Scientist: The target is a type II toxin-antitoxin system PemK/MazF family toxin from Congzhengia.

Target sequence: MNQIRTGDIFLVDFKADTSSNIIRGFRPAIVVKTSNNSPLIHLVPLSTSVRKKLNCFHIKITGYGLDKPSIALIEQICPMDKSKLGKKIGSISKKSELQHILNSVKHFFELDAA

Starting minibinder: NEEEDEDMSPELRRIRMRILRLRALLQFVEAELKYRGGRDPALLRRRRRIRRRLRAAYREEAAA

The predicted pose of the binder on its target:
């Protein structure tokens, strides 16, 4: 039905607020956390790659319904009300790749937890 | 690239990663407050603490 699952890739309208000038298009994003008790989900945005250099929180993603090779920007993880999700593009179906992304999110939040 | 700064010290890199983490945590606390109508005292205390730590981290960055 309209179930949202970890690993799903959606178009999300970042900055579709009242900045008043121009409503920009959607960016793809990976769902990395959902909850039955909250409409808030956690998203990792994707950007198209134009560089060869990646930091440890930039993960290259290709396929899964994306039109172009993309980079998951773990450090830009953000919450979003699931009502603001756009079209579902696809899903990270390769489980090892999804686990790598989820592990990177955990590592990001543990930087100072020692 | 200037945004990556190929001469960035390990300490400055660590400070900037802490800033990124604190900004993300703040976004999550603010979103949860918006969802709950902005009245949860524990979330309000957490937001204040994150904002304080973020300000301190920005001062460390400026001094580095």
């Amino acid at each position: 039905m309209n179930q949202i699952r970890t690993g799903d890739i959606f178009l999300v309208d970042f900055k579709a607020d009242t900045s008043s000038n121009i409503i920009r298009g959607f960016r793809p994003a990976i769902v990395v956390k959902t909850s039955n008790n909250s409409p808030l989900i956690h998203l990792v945005p994707l950007s198209t790659s134009v560089r060869k250099k990646l930091n440890c929180f930039h993960i290259k993603i290709t396929g899964y319904g994306l039109d172009k090779p993309s980079i998951a920007l773990i450090e830009q993880i953000c919450p979003m009300d699931k009502s603001k999700l756009g079209k579902k593009i696809g899903s990270i179906s390769k489980k090892s790749e999804l686990q790598h992304i989820l592990n990177s999110v955990k590592h990001f939040f543990e930087l100072d937890a020692a | 690239n200037e945004e990556e700064d190929e001469d960035m010290s390990p300490e400055l890199r660590r400070i900037r990663m802490r800033i990124l983490r604190l900004r993300a945590l703040l976004q999550f606390v603010e979103a949860e407050l918006k969802y709950r109508g902005g009245r949860d005292p524990a979330l309000l205390r957490r937001r204040r603490r994150i904002r304080r730590r973020l300000r301190a981290a920005y001062r460390e960055e400026a001094a580095a």

Colleague: All the structures here are modelled, and every verdict on binding is a prediction from those models rather than a measurement.

Scientist: The first trial makes A24->W and A31->W in the binder's second helix. A24 rests against the target's F108 and F109, and A31 against its L40 and P79.

Colleague: Predicted binding is far weaker, and the model finds no reliable pose. The helix probably lies too close to the target for tryptophan at one or both sites. The starting design remains the incumbent.

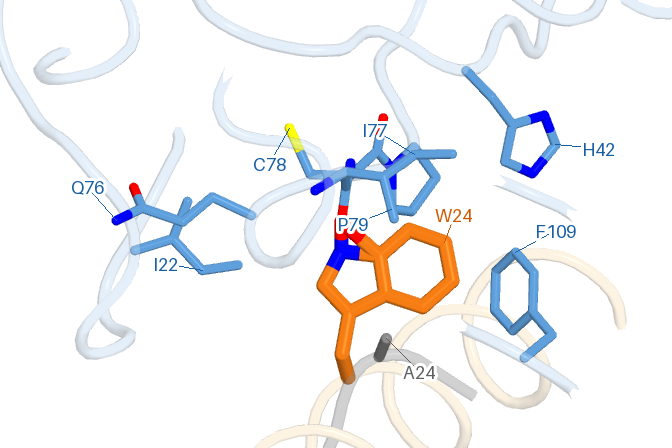
A24->W near the target's H42, I77, P79 and F109, with the old side chain gray, the new one orange and target residues blue. Each close-up shows one of several predicted models, with close polar atoms joined by dashes; the discussion ignores those that don't recur across predictions.

Scientist: What about D5->F with R21->K? D5, in the first helix, has no lasting target contact. R21 lies against the target's F109 and hydrogen-bonds to its backbone.

Colleague: Predicted affinity is higher, so both carry forward. F5 meets the target's N55. K21 lies along F108, F109 and L111 and hydrogen-bonds to the backbone of L111 and D112. Lysine may suit the carbonyls at this helix end, though its contribution isn't isolated.

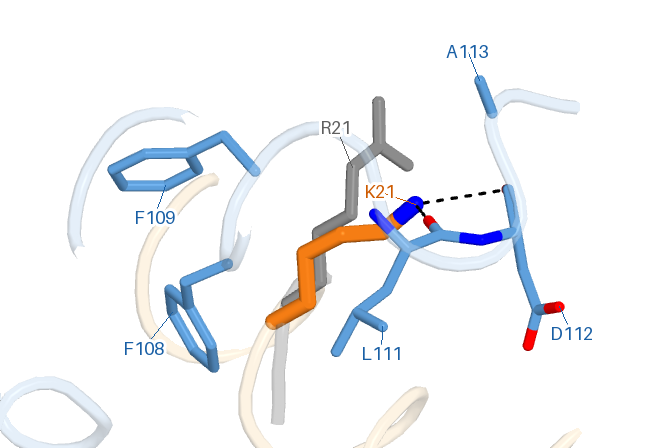
R21->K beside the target's F108, F109, L111 and D112.

Scientist: Next come M17->L and F28->I. M17 touches the target's F57, F108 and L111, while F28 spans H42, I77, C78, P79 and F109.

Colleague: The pair is predicted to boost binding and joins the incumbent. L17 keeps only F57, I28 keeps H42, P79 and F109, and the binder's F5 picks up L54. The smaller side chains may let the helix sit more comfortably, but their reduced contacts don't explain the gain.

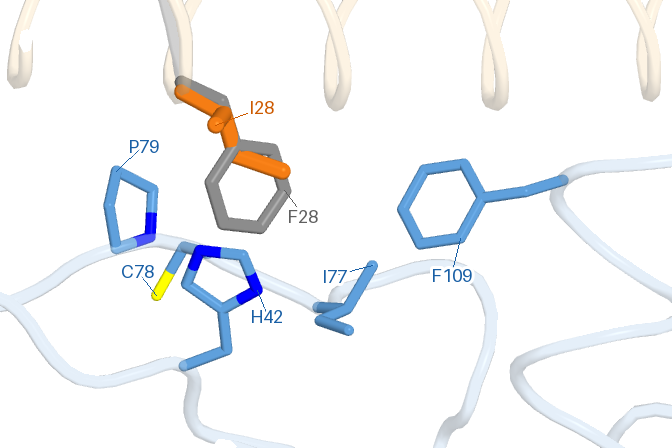
F28->I among the target's H42, I77, P79 and F109.

Scientist: And R18->Y with Y35->V? R18 forms a salt bridge with the target's D112, and Y35 leans on S38 and P39.

Colleague: This comes out ahead in the prediction and becomes the incumbent. Y18 lies across the target's L111, D112 and A113, and V35 meets P39 and L40. The binder's K21 gains a hydrogen bond to the F109 backbone, while F5 leaves L54. Nonpolar packing plausibly outweighs an exposed salt bridge, though either substitution could be responsible.

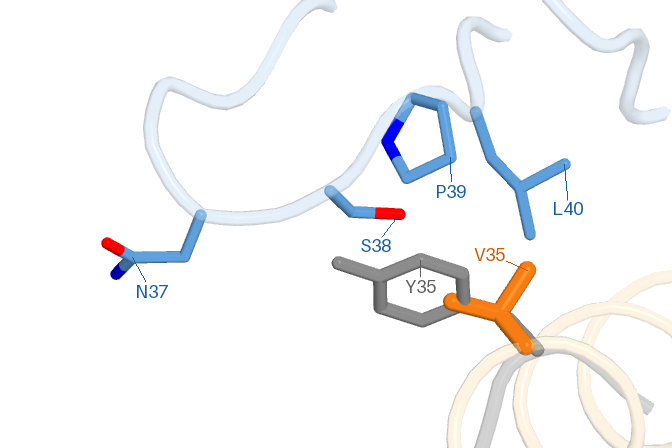
Y35->V beside the target's S38, P39 and L40.

Scientist: Suppose we make Y18->F and E60->M. Y18 covers the target's L111 through A113, and E60, in the third helix, has no regular partner.

Colleague: The pair is predicted to be harmless, with no gain, so the incumbent stays. F18 covers the same residues, and M60 reaches A113. The tyrosine hydroxyl appears dispensable.

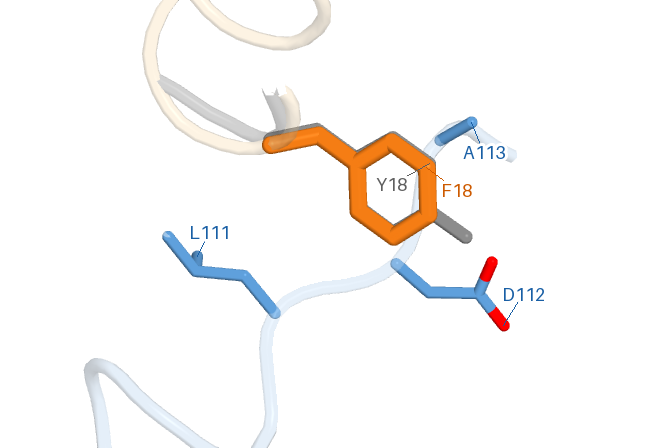
Y18->F against the target's L111, D112 and A113.

Scientist: How do R14->K and L25->R fare? R14 only grazes the target's D112 through A114, and L25 sits against F109.

Colleague: Predicted binding is about the same, and neither is kept. K14 has no lasting contact, and R25 still touches F109, perhaps through its hydrocarbon stem. The binder's K21 loses its hydrogen bond to F109 at no evident cost.

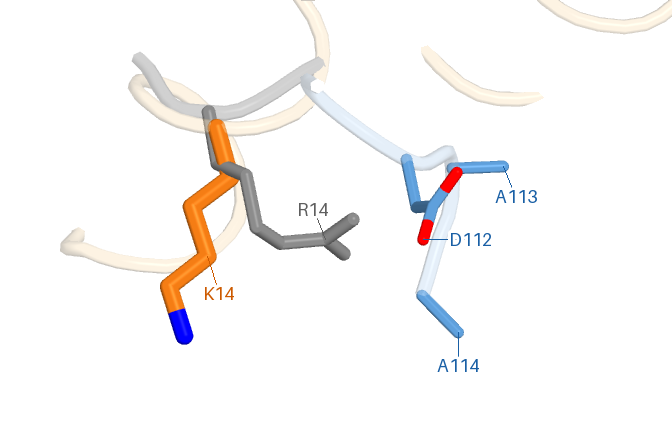
R14->K near the target's D112, A113 and A114.

Scientist: Now take L20->R and E32->K. L20 contacts the target's E75 and F108, and E32 contacts L40.

Colleague: Predicted affinity is much lower, with no dependable pose, so both are dropped. Despite the nearby E75, arginine may be too bulky or polar beside F108. The charge reversal at binder position 32 could also be to blame.

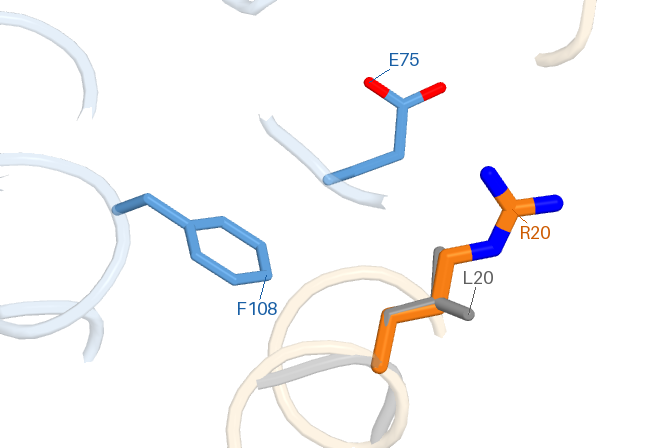
L20->R laid onto the incumbent's pose, with the target's E75 and F108.

Scientist: What happens with A24->N and Q27->T? In the incumbent, A24 touches the target's F109 and Q27 its P79.

Colleague: They are predicted to diminish binding greatly and are discarded. N24 hydrogen-bonds to the target's E75 backbone and meets I77 and F108, while T27 stays on P79. The binder's L20 loses F108, and its A31 loses L40. A larger residue at 24 may displace the helix, which would also fit the tryptophan trial, though neither trial isolates it.

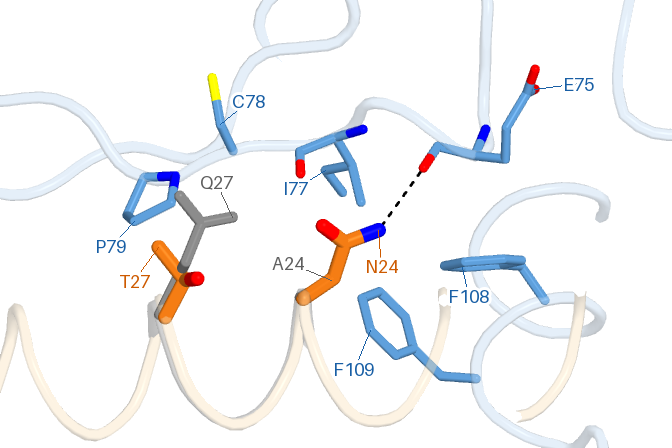
A24->N and Q27->T near the target's E75, I77, P79, F108 and F109.

Scientist: Consider K21->F with I28->Y. K21 lies along the target's F108, F109 and L111, bonding to the backbone of the last two. I28 rests on H42 and P79.

Colleague: The variant falls far behind in the prediction, without a trustworthy pose, and the incumbent stands. Phenylalanine cannot supply lysine's hydrogen bonds, which may be decisive. Tyrosine's hydroxyl might also fit poorly at 28, although the starting design accommodates a ring there.

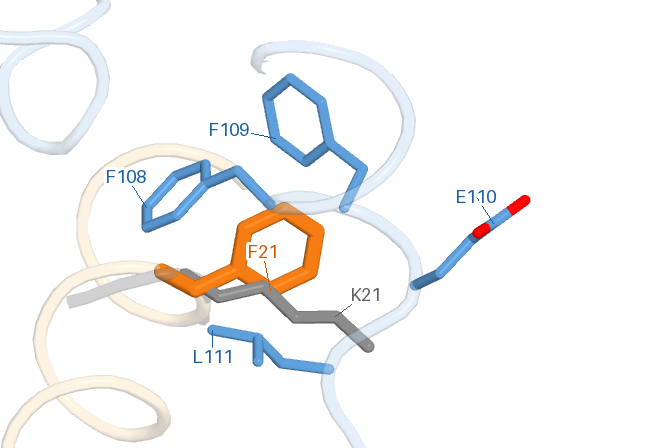
K21->F laid onto the incumbent's pose, with the target's F108, F109 and L111.

Scientist: And Y18->R with K21->R, restoring both original arginines? Y18 covers the target's L111 through A113, and K21 bonds to the F109 and L111 backbone.

Colleague: That is predicted to be harmful, so we keep neither. R18 has no stable contact. R21 keeps the packing and forms a salt bridge with the target's D112, as does the binder's R53, but the backbone bonds disappear. Those bridges apparently don't make up for the lost ring contacts and hydrogen bonds.

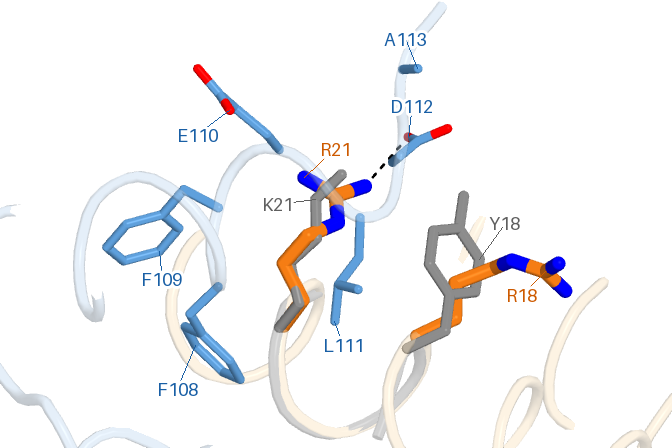
Y18->R and K21->R beside the target's F108, F109, L111, D112 and A113.

Scientist: What of L20->A and E32->D? L20 touches the target's E75 and F108, and E32 its L40.

Colleague: Predicted affinity holds level, leaving the incumbent in place. A20 still meets F108, and D32 just brushes L40. Both sites tolerate shortening, so the earlier loss with arginine and lysine more likely reflects added bulk or positive charge than missing contacts.

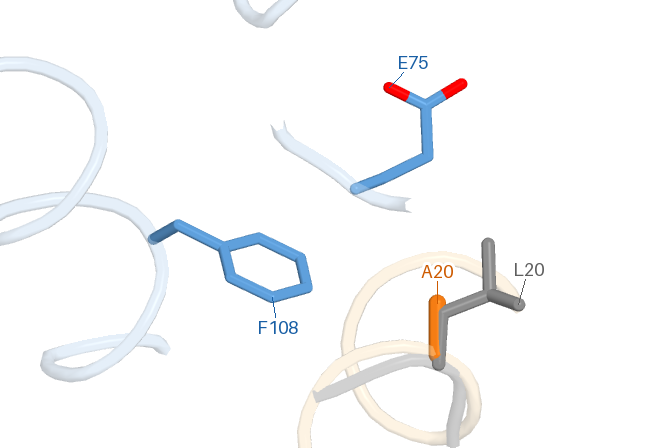
L20->A beside the target's E75 and F108.

Scientist: Next are F5->Y and E60->F. F5 now only skims the target's N55, and E60 has no consistent contact.

Colleague: The prediction is a tie, and neither is adopted. Y5 skims N55 too, and F60 finds no partner. Both positions seem too peripheral for these rings to matter.

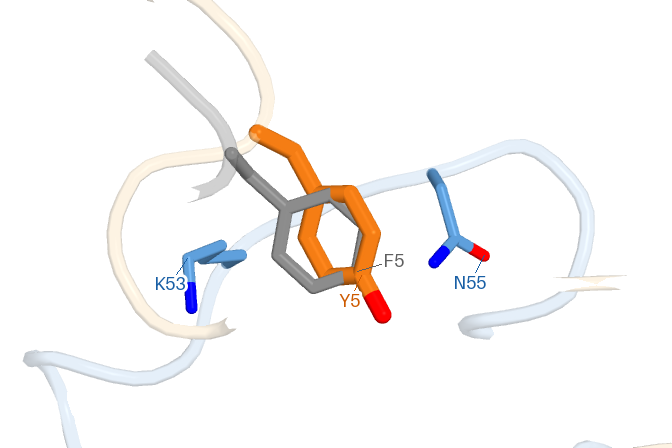
F5->Y near the target's K53 and N55.

Scientist: How about E6->Y and I28->T? E6 makes glancing contact with the target's K52 and K53, while I28 sits against H42 and P79.

Colleague: Predicted binding is much weaker, and the pair is set aside. Y6 meets the target's L54 and N55. T28 hydrogen-bonds to H42 but gives up the packing there and on P79. I suspect this site needs nonpolar contact more than a hydrogen bond, though removing an acid near two target lysines could contribute.

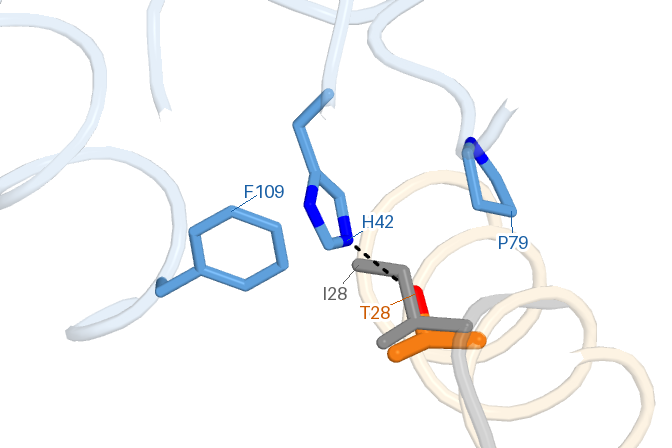
I28->T among the target's H42, P79 and F109.

Scientist: Now R14->K with V35->Y. R14 lightly touches the target's D112 through A114, and V35 rests on P39 and L40.

Colleague: Predicted binding is essentially unchanged, so the incumbent stays. K14 reaches A114, and Y35 trades L40 for S38 while keeping P39. Since tyrosine seems to serve as well as valine, the earlier gain from R18->Y with Y35->V probably owes more to position 18.

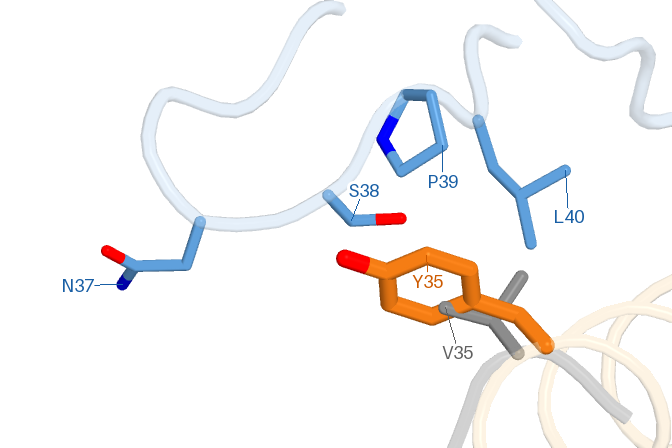
V35->Y beside the target's S38, P39 and L40.

Scientist: What about I28->M and V35->E? I28 contacts the target's H42 and P79, and V35 its P39 and L40.

Colleague: The pair is predicted to be very harmful and isn't retained. M28 keeps both partners and adds I77 and F109, while E35 holds only P39. A charge beside that nonpolar patch may be costly, or flexible methionine may fit less well than isoleucine. The trial can't separate the two.

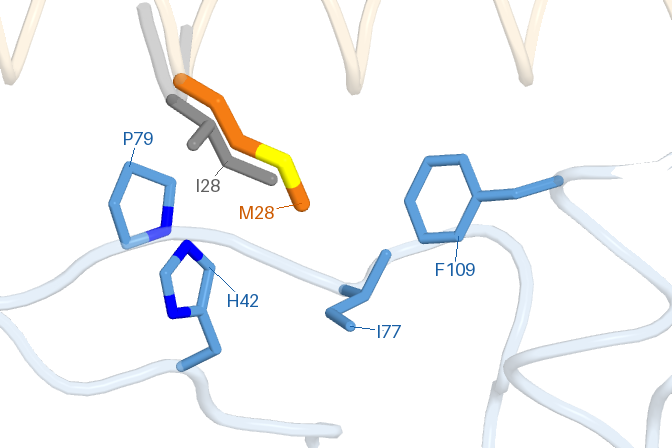
I28->M among the target's H42, I77, P79 and F109.

Scientist: Take E2->Y with R14->L. E2 has no persistent contact, and R14 sits at the fringe of the target's D112 through A114.

Colleague: It comes out even in the prediction, and neither carries forward. Y2 grazes the target's K52 and K53, and L14 meets A114. Such edge contacts seem to add little.

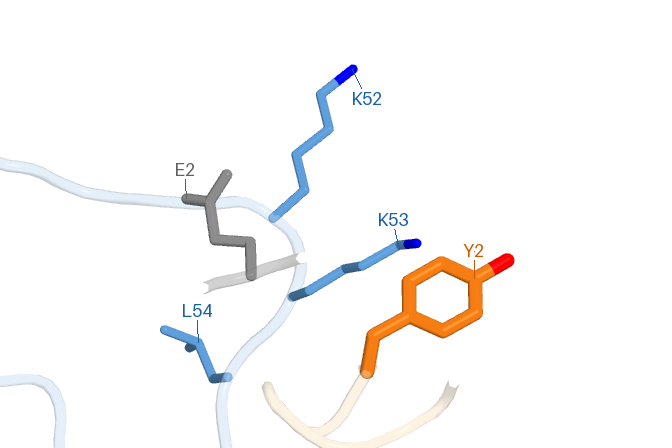
E2->Y near the target's K52, K53 and L54, with the old binder laid onto the new pose.

Scientist: And F5->M with E6->D? F5 brushes the target's N55, and E6 its K52 and K53.

Colleague: Predicted affinity is similar, so the incumbent remains. M5 still only brushes N55, and D6 settles against K53. Position 5 seems not to need a ring, and position 6 accepts either acid.

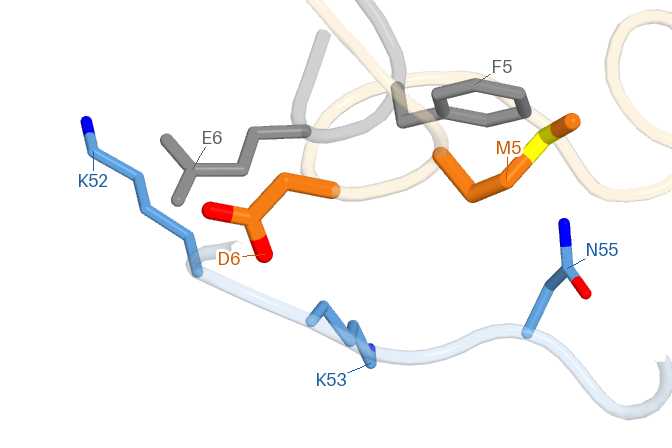
F5->M and E6->D near the target's K52, K53 and N55.

Scientist: Which design is best overall?

Colleague: The incumbent from the fourth trial, carrying D5->F, M17->L, R18->Y, R21->K, F28->I and Y35->V. Its modelled interface is confident, and its predicted binding is far stronger than the starting design's.

Final sequence: NEEEFEDMSPELRRIRLYILKLRALLQIVEAELKVRGGRDPALLRRRRRIRRRLRAAYREEAAA

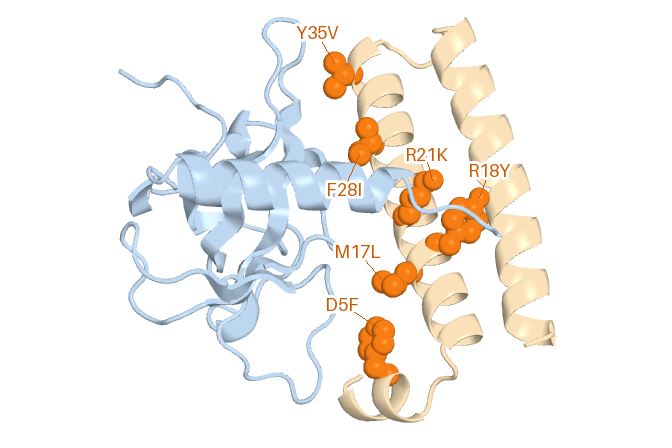
The whole final complex, with the target pale blue, the binder pale orange and side chains that differ from the start as orange spheres.

Scientist: So what does this target want from a binder?

Colleague: The predictions favor one helix laid along a largely nonpolar surface, from the target's F57 and L111, across F108 and F109, to P79, L40 and P39. On the binder, they favor leucine at 17 against F57, an aromatic ring at 18 over L111 through A113, and lysine at 21 bonding to the backbone around F109 and L111. Further along, they favor alanines at 24 and 31, isoleucine at 28 against H42 and P79, and valine or tyrosine at 35 beside P39. Binder positions 5, 14, 25 and 60 look tolerant, and 20 and 32 can be shortened.

Because the substitutions come in pairs, the warnings are tentative. The predictions argue against enlarging 24 or 31, replacing isoleucine at 28, putting a ring at 21, or placing positive charge at 20 or 32 or an acid at 35. They also disfavor trading packing and backbone hydrogen bonds for salt bridges to the target's D112.